# Designing a minibinder for a Cys-tRNA deacylase

Our target is a Cys-tRNA(Pro)/Cys-tRNA(Cys) deacylase from Pseudomonadota. The site we are looking at combines a helical surface with neighbouring strands and loops, mixing nonpolar patches with charges of both signs.

Here is the target: MTPATKALERAGKAYRTIEVDDYQGAARQARLAEQLGVTMDAVFKTLVARLDDVDLAIAVVPIGRDLNLKALAALAGRKKAAMAQADEAQAATGYVLGGISPLGHRRRLPVFADESLRDHAQVFVSAGRRGLELALTPDDLVACSQARLGSLAR

And here is our starting binder, 70 residues long: GLTLAEEIALRFAQDEGVRDPRAFLANLKYFLEYRRYAAEARGLSEEEAVARFRELMEELAEKDRREGLQ

Modelled complex:
Amino acid sequence: MTPATKALERAGKAYRTIEVDDYQGAARQARLAEQLGVTMDAVFKTLVARLDDVDLAIAVVPIGRDLNLKALAALAGRKKAAMAQADEAQAATGYVLGGISPLGHRRRLPVFADESLRDHAQVFVSAGRRGLELALTPDDLVACSQARLGSLAR
Amino acid sequence: GLTLAEEIALRFAQDEGVRDPRAFLANLKYFLEYRRYAAEARGLSEEEAVARFRELMEELAEKDRREGLQ
Repeated sequence: MTPATKALERAGKAYRTIEVDDYQGAARQARLAEQLGVTMDAVFKTLVARLDDVDLAIAVVPIGRDLNLKALAALAGRKKAAMAQADEAQAATGYVLGGISPLGHRRRLPVFADESLRDHAQVFVSAGRRGLELALTPDDLVACSQARLGSLAR
Repeated sequence: GLTLAEEIALRFAQDEGVRDPRAFLANLKYFLEYRRYAAEARGLSEEEAVARFRELMEELAEKDRREGLQ
């Protein structure tokens, strides 16, 4: 049970959790997708960015792709974006690095997600701790996170 | 037939104990770094392609560590 799974339960949304090996080697992301039995484009990472040196935002992109910071800033209606510092990312979300979920944050944070999220019957994101993945529909993820969609991956 | 890059990646997956080496290879192809390597490897000897594959794996591990600091 994590803040993310509690948020889904409060919203009455179906989900599954999957334990995976906390592998610490080359091509870890490709191995993660293999363990889940899906292609990498269905597995999404959750990153924290700072907009205009002021506000924090959550970006959700496929694990095999990079976050396009300029696209994030544009979607958010801001001038620039940069990756957040580790300590501020953990403090704002309430999660540890490597286990940040797009759901159940300690603070209310705006969520932006790559539009490819909707290309899948199910998507996979961190459940809020290392080695624990969450599977759910993209519609439920968007509904629970209030994500705005755009082209954020490069 | 498999390319040299694909053979090297499958052998790596087998050596690392990956349960489904072909799925691992398919997933590896989502990385721009792999696709660049695969194109480059078409002009390399086997020994050179293996060495460059090791460099690719280190590059991907470093990228993952940087994101893990998030």

Every structure and every change in binding we discuss is predicted, not measured. All mutations are in the binder, each set made on the best design so far.

## Trial 1

Val18Phe/Tyr30Arg/Asp64Glu/Gln70Ser is predicted to be beneficial. In a binder loop, Val18 lay against target Glu34, whereas Phe18 meets target Tyr23 and Arg31. On helix 2, Arg30 forms a salt bridge with target Asp41. These gains may outweigh the losses: binder position 64 gives up its bridge to target Arg28, and position 70 leaves target Leu47, Val48 and Met83. We keep all four.

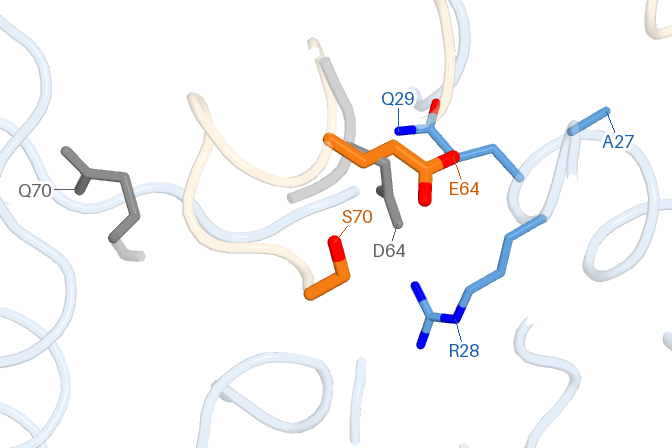
Gln70Ser and Asp64Glu with target Ala27, Arg28 and Gln29, showing old side chains in gray, new ones in orange and target residues in blue. Each close-up shows one of several predicted models, with close polar atoms joined by dashes; the description keeps to bonds found in a majority of the models.

## Trial 2

For Glu16Asp/Arg19Asn/Phe24Ala/Glu64Gln, the prediction is strongly deleterious. The binder cannot be placed reliably, so we reason from the old contacts. Shortening Glu16 may break its hydrogen bond to target Tyr23, and Ala24 lacks the ring that covered target Ala27 and Ala30.

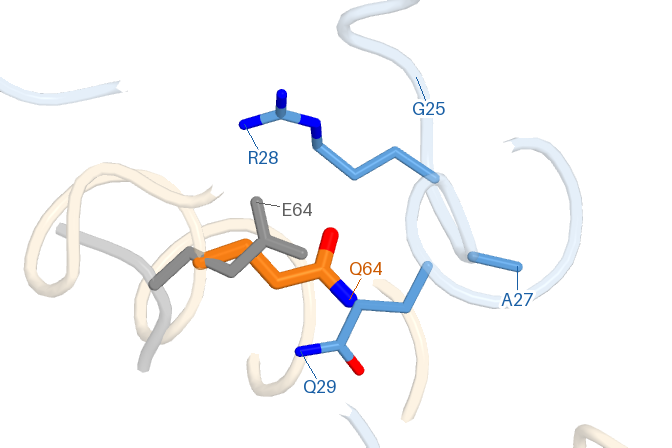
Glu64Gln beside target Gly25, Ala27, Arg28 and Gln29.

## Trial 3

Glu16Arg/Arg30Lys/Lys63Leu/Glu64Tyr is predicted to be highly deleterious, with no dependable placement. It reverses the charge facing target Tyr23 and removes the lysine paired with target Asp66. Either could matter, but we cannot separate four simultaneous changes.

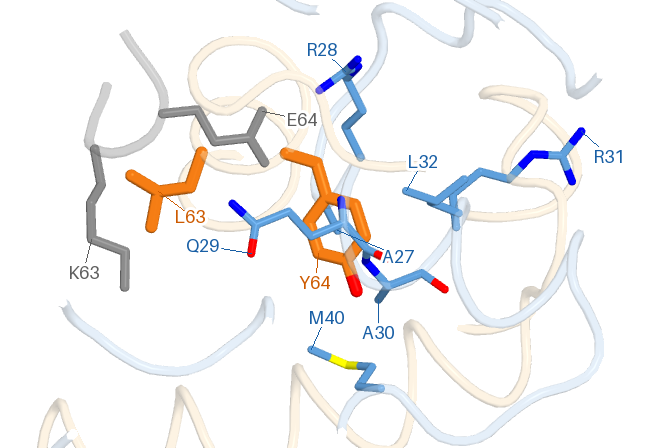
Glu64Tyr and Lys63Leu, laid onto the earlier pose, with target Ala27 through Leu32 and Met40.

## Trial 4

Gly17Arg/Asn27Tyr/Leu69Tyr comes out as deleterious in the prediction, and the binder shifts. Tyr27 reaches target Ala27 but loses asparagine's hydrogen bond to the backbone of target Ala30. In the binder's tail, position 69 keeps target Leu47 while losing Lys45 and a backbone bond to Gly98. The added bulk apparently does not repay those bonds.

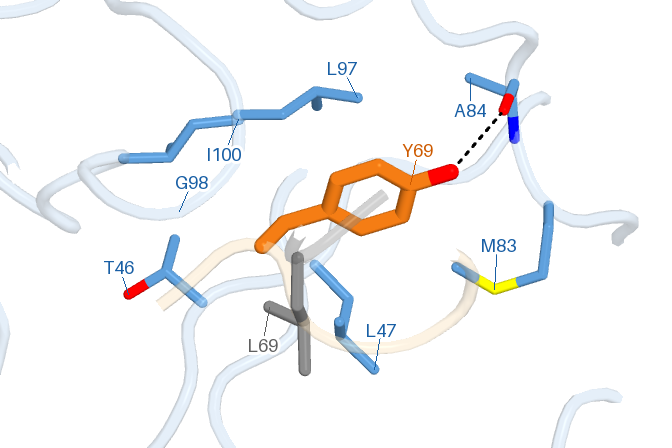
Leu69Tyr among target Leu47, Met83, Leu97 and Gly98.

## Trial 5

Next comes Asp20Asn/Asn27Ala/Gly68Arg/Leu69Ile, predicted to be strongly deleterious. Its bound arrangement is uncertain. Alanine cannot supply binder Asn27's side-chain hydrogen bond, and replacing Gly68 may restrict the tail near target Gly98.

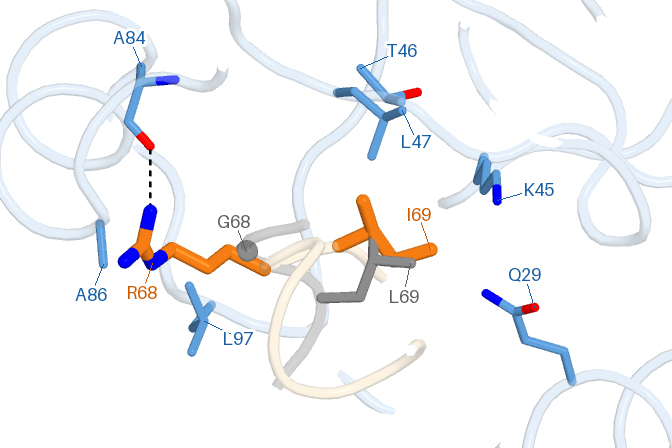
Leu69Ile and Gly68Arg with target Gln29, Lys45, Leu47 and Leu97.

## Trial 6

With Phe18Leu/Lys63Glu, the predicted effect is severely deleterious, and no trustworthy complex emerges. We lose the ring against target Tyr23 and Arg31. We also put an acid where lysine paired with target Asp66, plausibly turning attraction into repulsion.

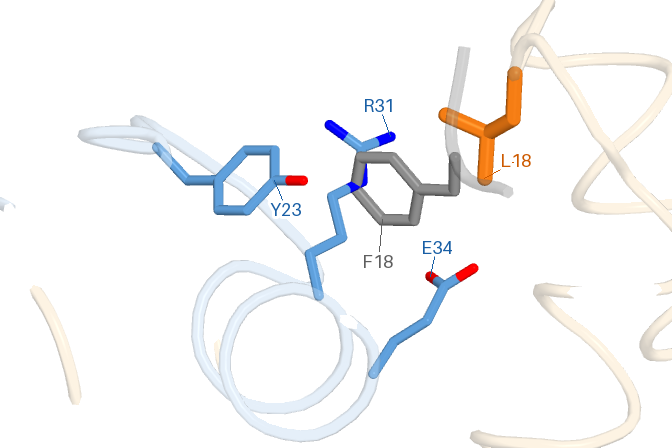
Phe18Leu with target Tyr23, Arg31 and Glu34.

## Trial 7

Phe24Arg/Lys63Gly is predicted to be very deleterious, leaving the binder's position unresolved. A charged arginine probably suits the methyl groups of target Ala27 and Ala30 poorly. Glycine removes the bridge to target Asp66 and may loosen binder helix 4.

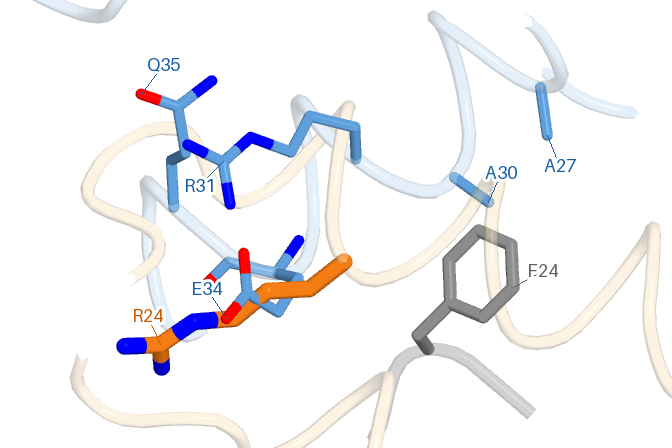
Phe24Arg, laid onto the earlier pose, with target Ala27, Ala30, Arg31 and Glu34.

## Trial 8

The prediction for Glu16Met/Asp20Leu is deleterious, without a reliable structure to inspect. Methionine is a poor substitute for the carboxylate that bonded to target Tyr23. Binder Asp20 bonded to target Glu34 through a backbone group, so leucine might act by reshaping the loop.

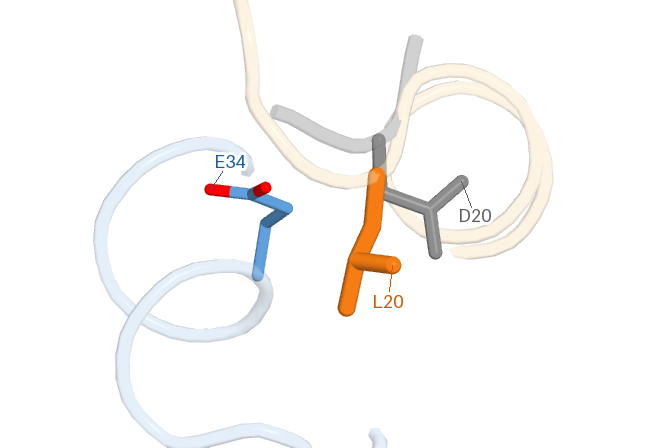
Asp20Leu beside target Glu34.

## Trial 9

Arg19Lys/Asp20Asn is predicted to be strongly beneficial. Both loop positions keep their backbone hydrogen bonds with target Glu34. Elsewhere, binder Phe24 regains target Arg31, while binder Glu67 leaves target Leu47. These contacts hardly explain so large a gain. Removing a negative charge beside Glu34 may help, although Asp20Asn did not rescue trial 5. We carry both forward.

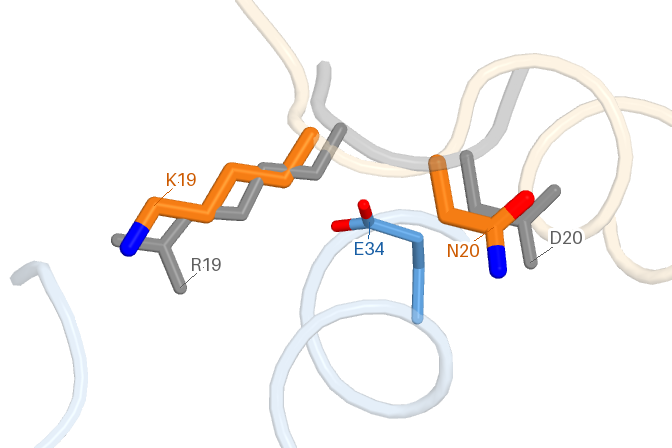
Arg19Lys and Asp20Asn beside target Glu34.

## Trial 10

Ala39Glu/Leu69Tyr has a strongly deleterious predicted effect. Position 39, on binder helix 3, has no lasting target contact before or after. Tyr69 retains target Arg28 and Lys45 but loses Leu47 and the Gly98 backbone bond, and a bridge between binder Glu64 and target Arg28 also goes. Those losses may contribute, as may an indirect effect of Glu39.

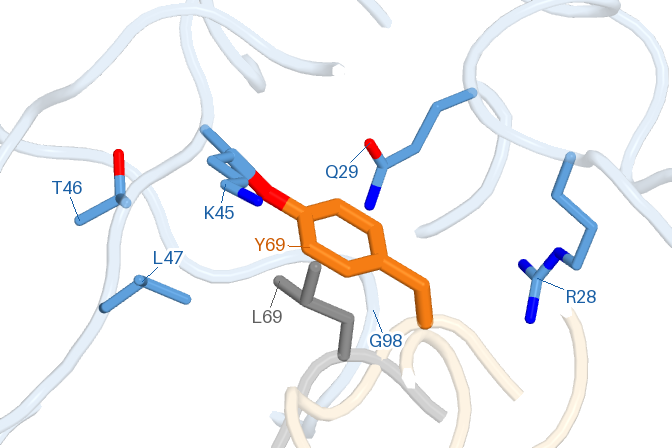
Leu69Tyr with target Arg28, Lys45, Leu47 and Gly98.

## Trial 11

Now take Leu28Phe/Leu60Ala/Leu69Phe, predicted to be highly deleterious. We get no convincing placement. Trimming Leu60 on helix 4 probably weakens its contact with target Ala27, and the new rings may fit poorly where leucines sat.

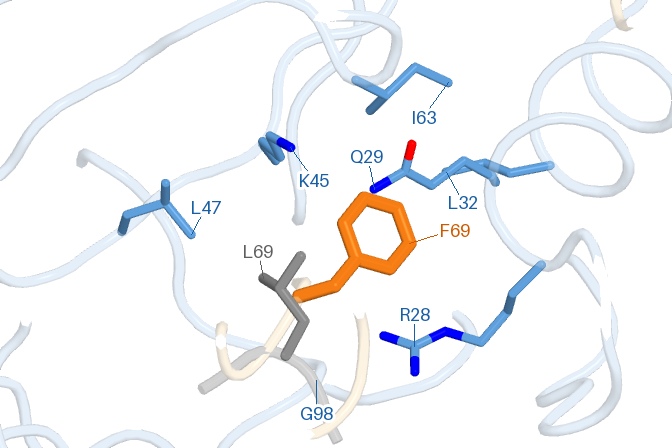
Leu69Phe among target Arg28, Lys45, Leu47 and Ile63.

## Trial 12

Phe12Asn/Glu16Arg/Phe24Asn/Glu67Gly is predicted to be severely deleterious. The new geometry is uncertain, but consider what is removed: the acid bonded to target Tyr23, the ring over target Ala27, Ala30 and Arg31, and the charge paired with target Lys45.

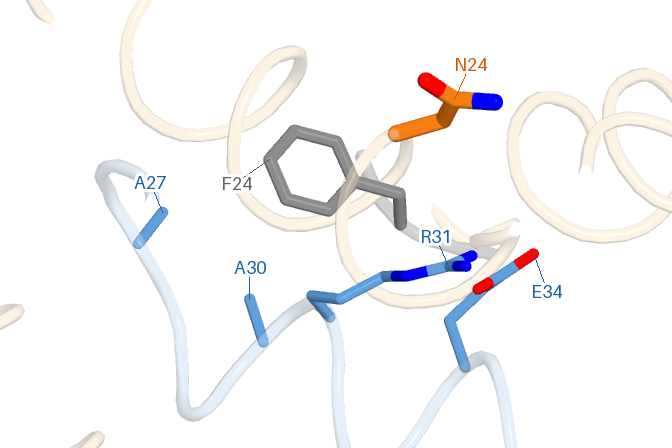
Phe24Asn, laid onto the earlier pose, with target Ala27, Ala30, Arg31 and Glu34.

## Trial 13

For Lys29Asn/Arg65Leu, we get a strongly deleterious prediction and no settled binding mode. Neither original helix residue touched the target consistently, so the contacts do not explain this result.

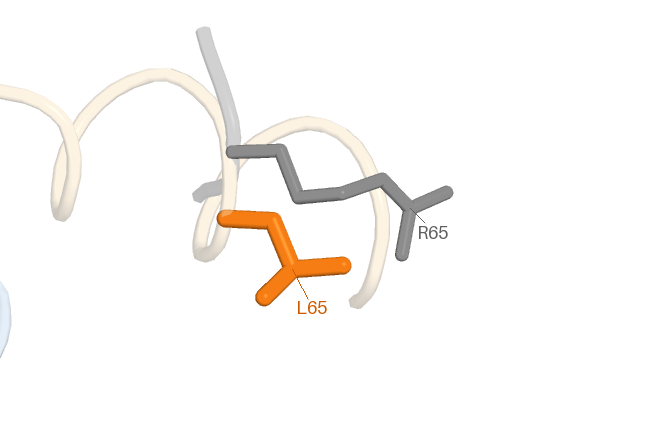
Arg65Leu, with no target residue close enough to draw.

## Trial 14

Ala23Leu/Ala26Glu/Leu69Tyr is predicted to be beneficial. On helix 2, Ala23 only grazed target Glu34, whereas Leu23 rests against Glu34, Gly37 and Val38. Glu26 brushes target Thr39, and binder Asn27 trades its bond to target Ala30 for bonds to the backbone of Val38 and Met40. Tyr69 exchanges target Leu47 and Gly98 for Gln29 and Ile63.

Since that tyrosine also appeared in two deleterious sets, the better fit of helix 2 is a plausible explanation, though nothing isolates it. All three mutations stay.

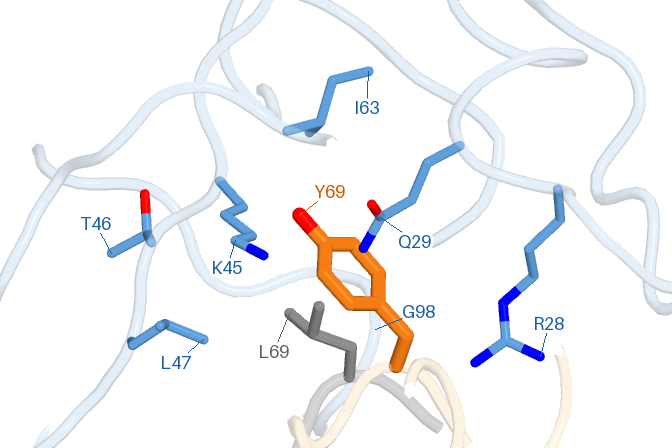
Leu69Tyr with target Arg28, Gln29, Lys45 and Ile63.

## Trial 15

The predicted effect of Leu28Tyr/Glu64Asp/Glu67Gln/Gly68Ala is strongly deleterious. The shorter Asp64 bridges to target Arg28 but loses hydrogen bonds to the target backbone from Ala27 to Gln29. Gln67 forfeits the bridge to target Lys45, and Ala68 the backbone bond to target Gly98. Tyr28's closer contact with target Ala27 seems too little compensation.

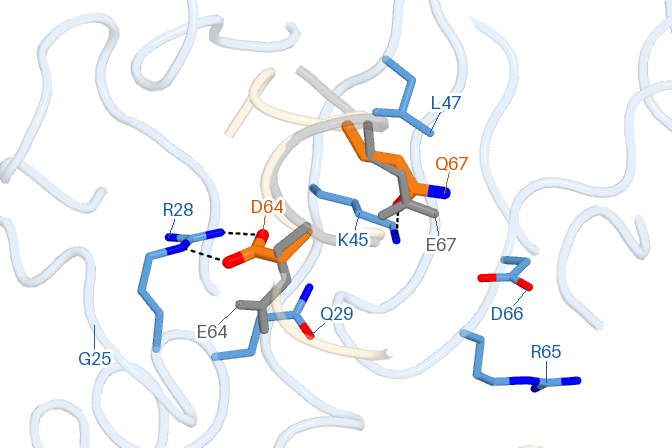
Glu64Asp and Glu67Gln with target Arg28, Gln29, Lys45 and Leu47.

## Trial 16

Phe12Trp/Phe24Glu/Asn27Trp/Tyr69Glu is predicted to be highly deleterious, and we cannot say where the binder sits. Glu24 would bring an acid to the nonpolar patch beside target Glu34, while tryptophan is unlikely to reproduce binder Asn27's hydrogen bonds.

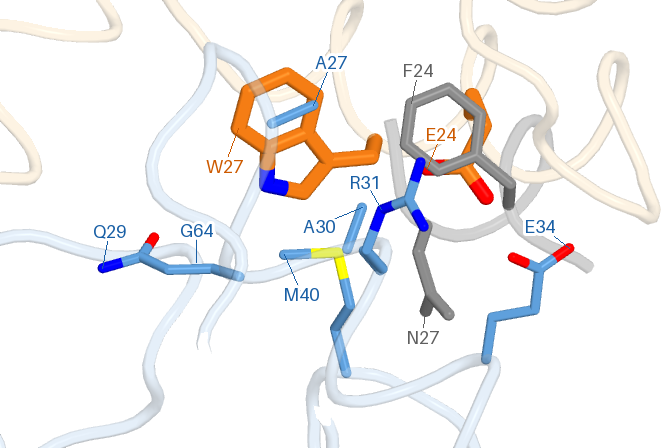
Asn27Trp and Phe24Glu with target Ala27, Ala30, Glu34 and Met40.

## Trial 17

Glu16Asn/Asn27Tyr gives a strongly deleterious prediction. Asn16 loses the bond to target Tyr23. Tyr27 spreads onto target Ala27, Gln29 and Gly64 but gives up the bonds to Val38 and Met40. The binder shifts, and its Leu23 leaves target Gly37 and Val38. Broader contact again seems a poor trade for hydrogen bonds.

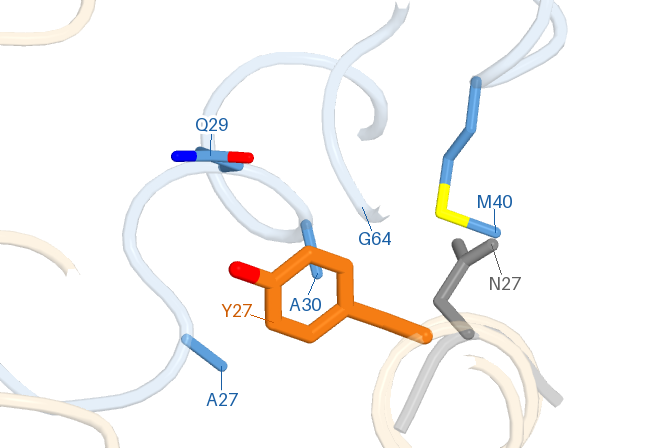
Asn27Tyr, with the old binder laid onto the new pose, near target Ala27, Gln29, Ala30, Met40 and Gly64.

## What this target wants

The best design overall comes from trial 14 and is predicted to bind far better than the start. It carries Val18Phe/Arg19Lys/Asp20Asn/Ala23Leu/Ala26Glu/Tyr30Arg/Asp64Glu/Leu69Tyr/Gln70Ser.

Here is its sequence: GLTLAEEIALRFAQDEGFKNPRLFLENLKRFLEYRRYAAEARGLSEEEAVARFRELMEELAEKERREGYS

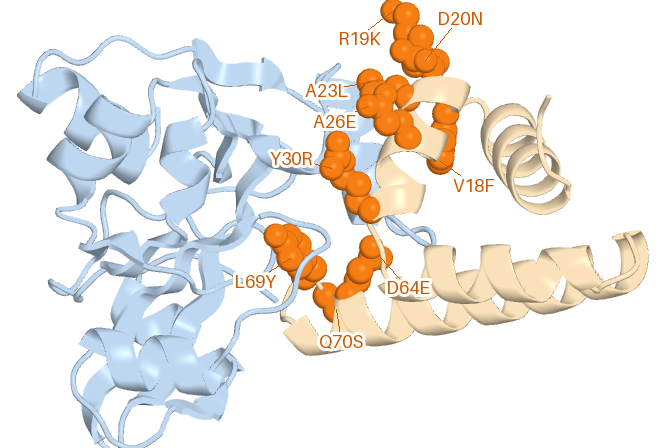
The final complex, with the target pale blue, the binder pale orange and side chains that differ from the start as orange spheres.

Our mutations came in groups, so preferences at single positions are inferences. The predictions favor nonpolar side chains along the target's helical face and adjoining loops: binder Phe18 against target Tyr23 and Arg31, Phe24 over target Ala27 and Ala30, and Leu23 beside target Val38. Near target Glu34, they favor a binder loop with Lys19 and a neutral Asn20.

They also favor polar groups with suitable reach: binder Glu16 for target Tyr23, and Asn27 and Glu64 for the target backbone. Binder Arg30, Lys63 and Glu67 complement target Asp41, Asp66 and Lys45, respectively. Tyrosine at binder position 69 can be accommodated, depending on its companions.

What should we avoid in the binder? The predictions disfavor sets that make position 24 small or polar, put a bulky ring at 27, replace Glu16 or Gly68, shorten Glu64, or remove those paired charges.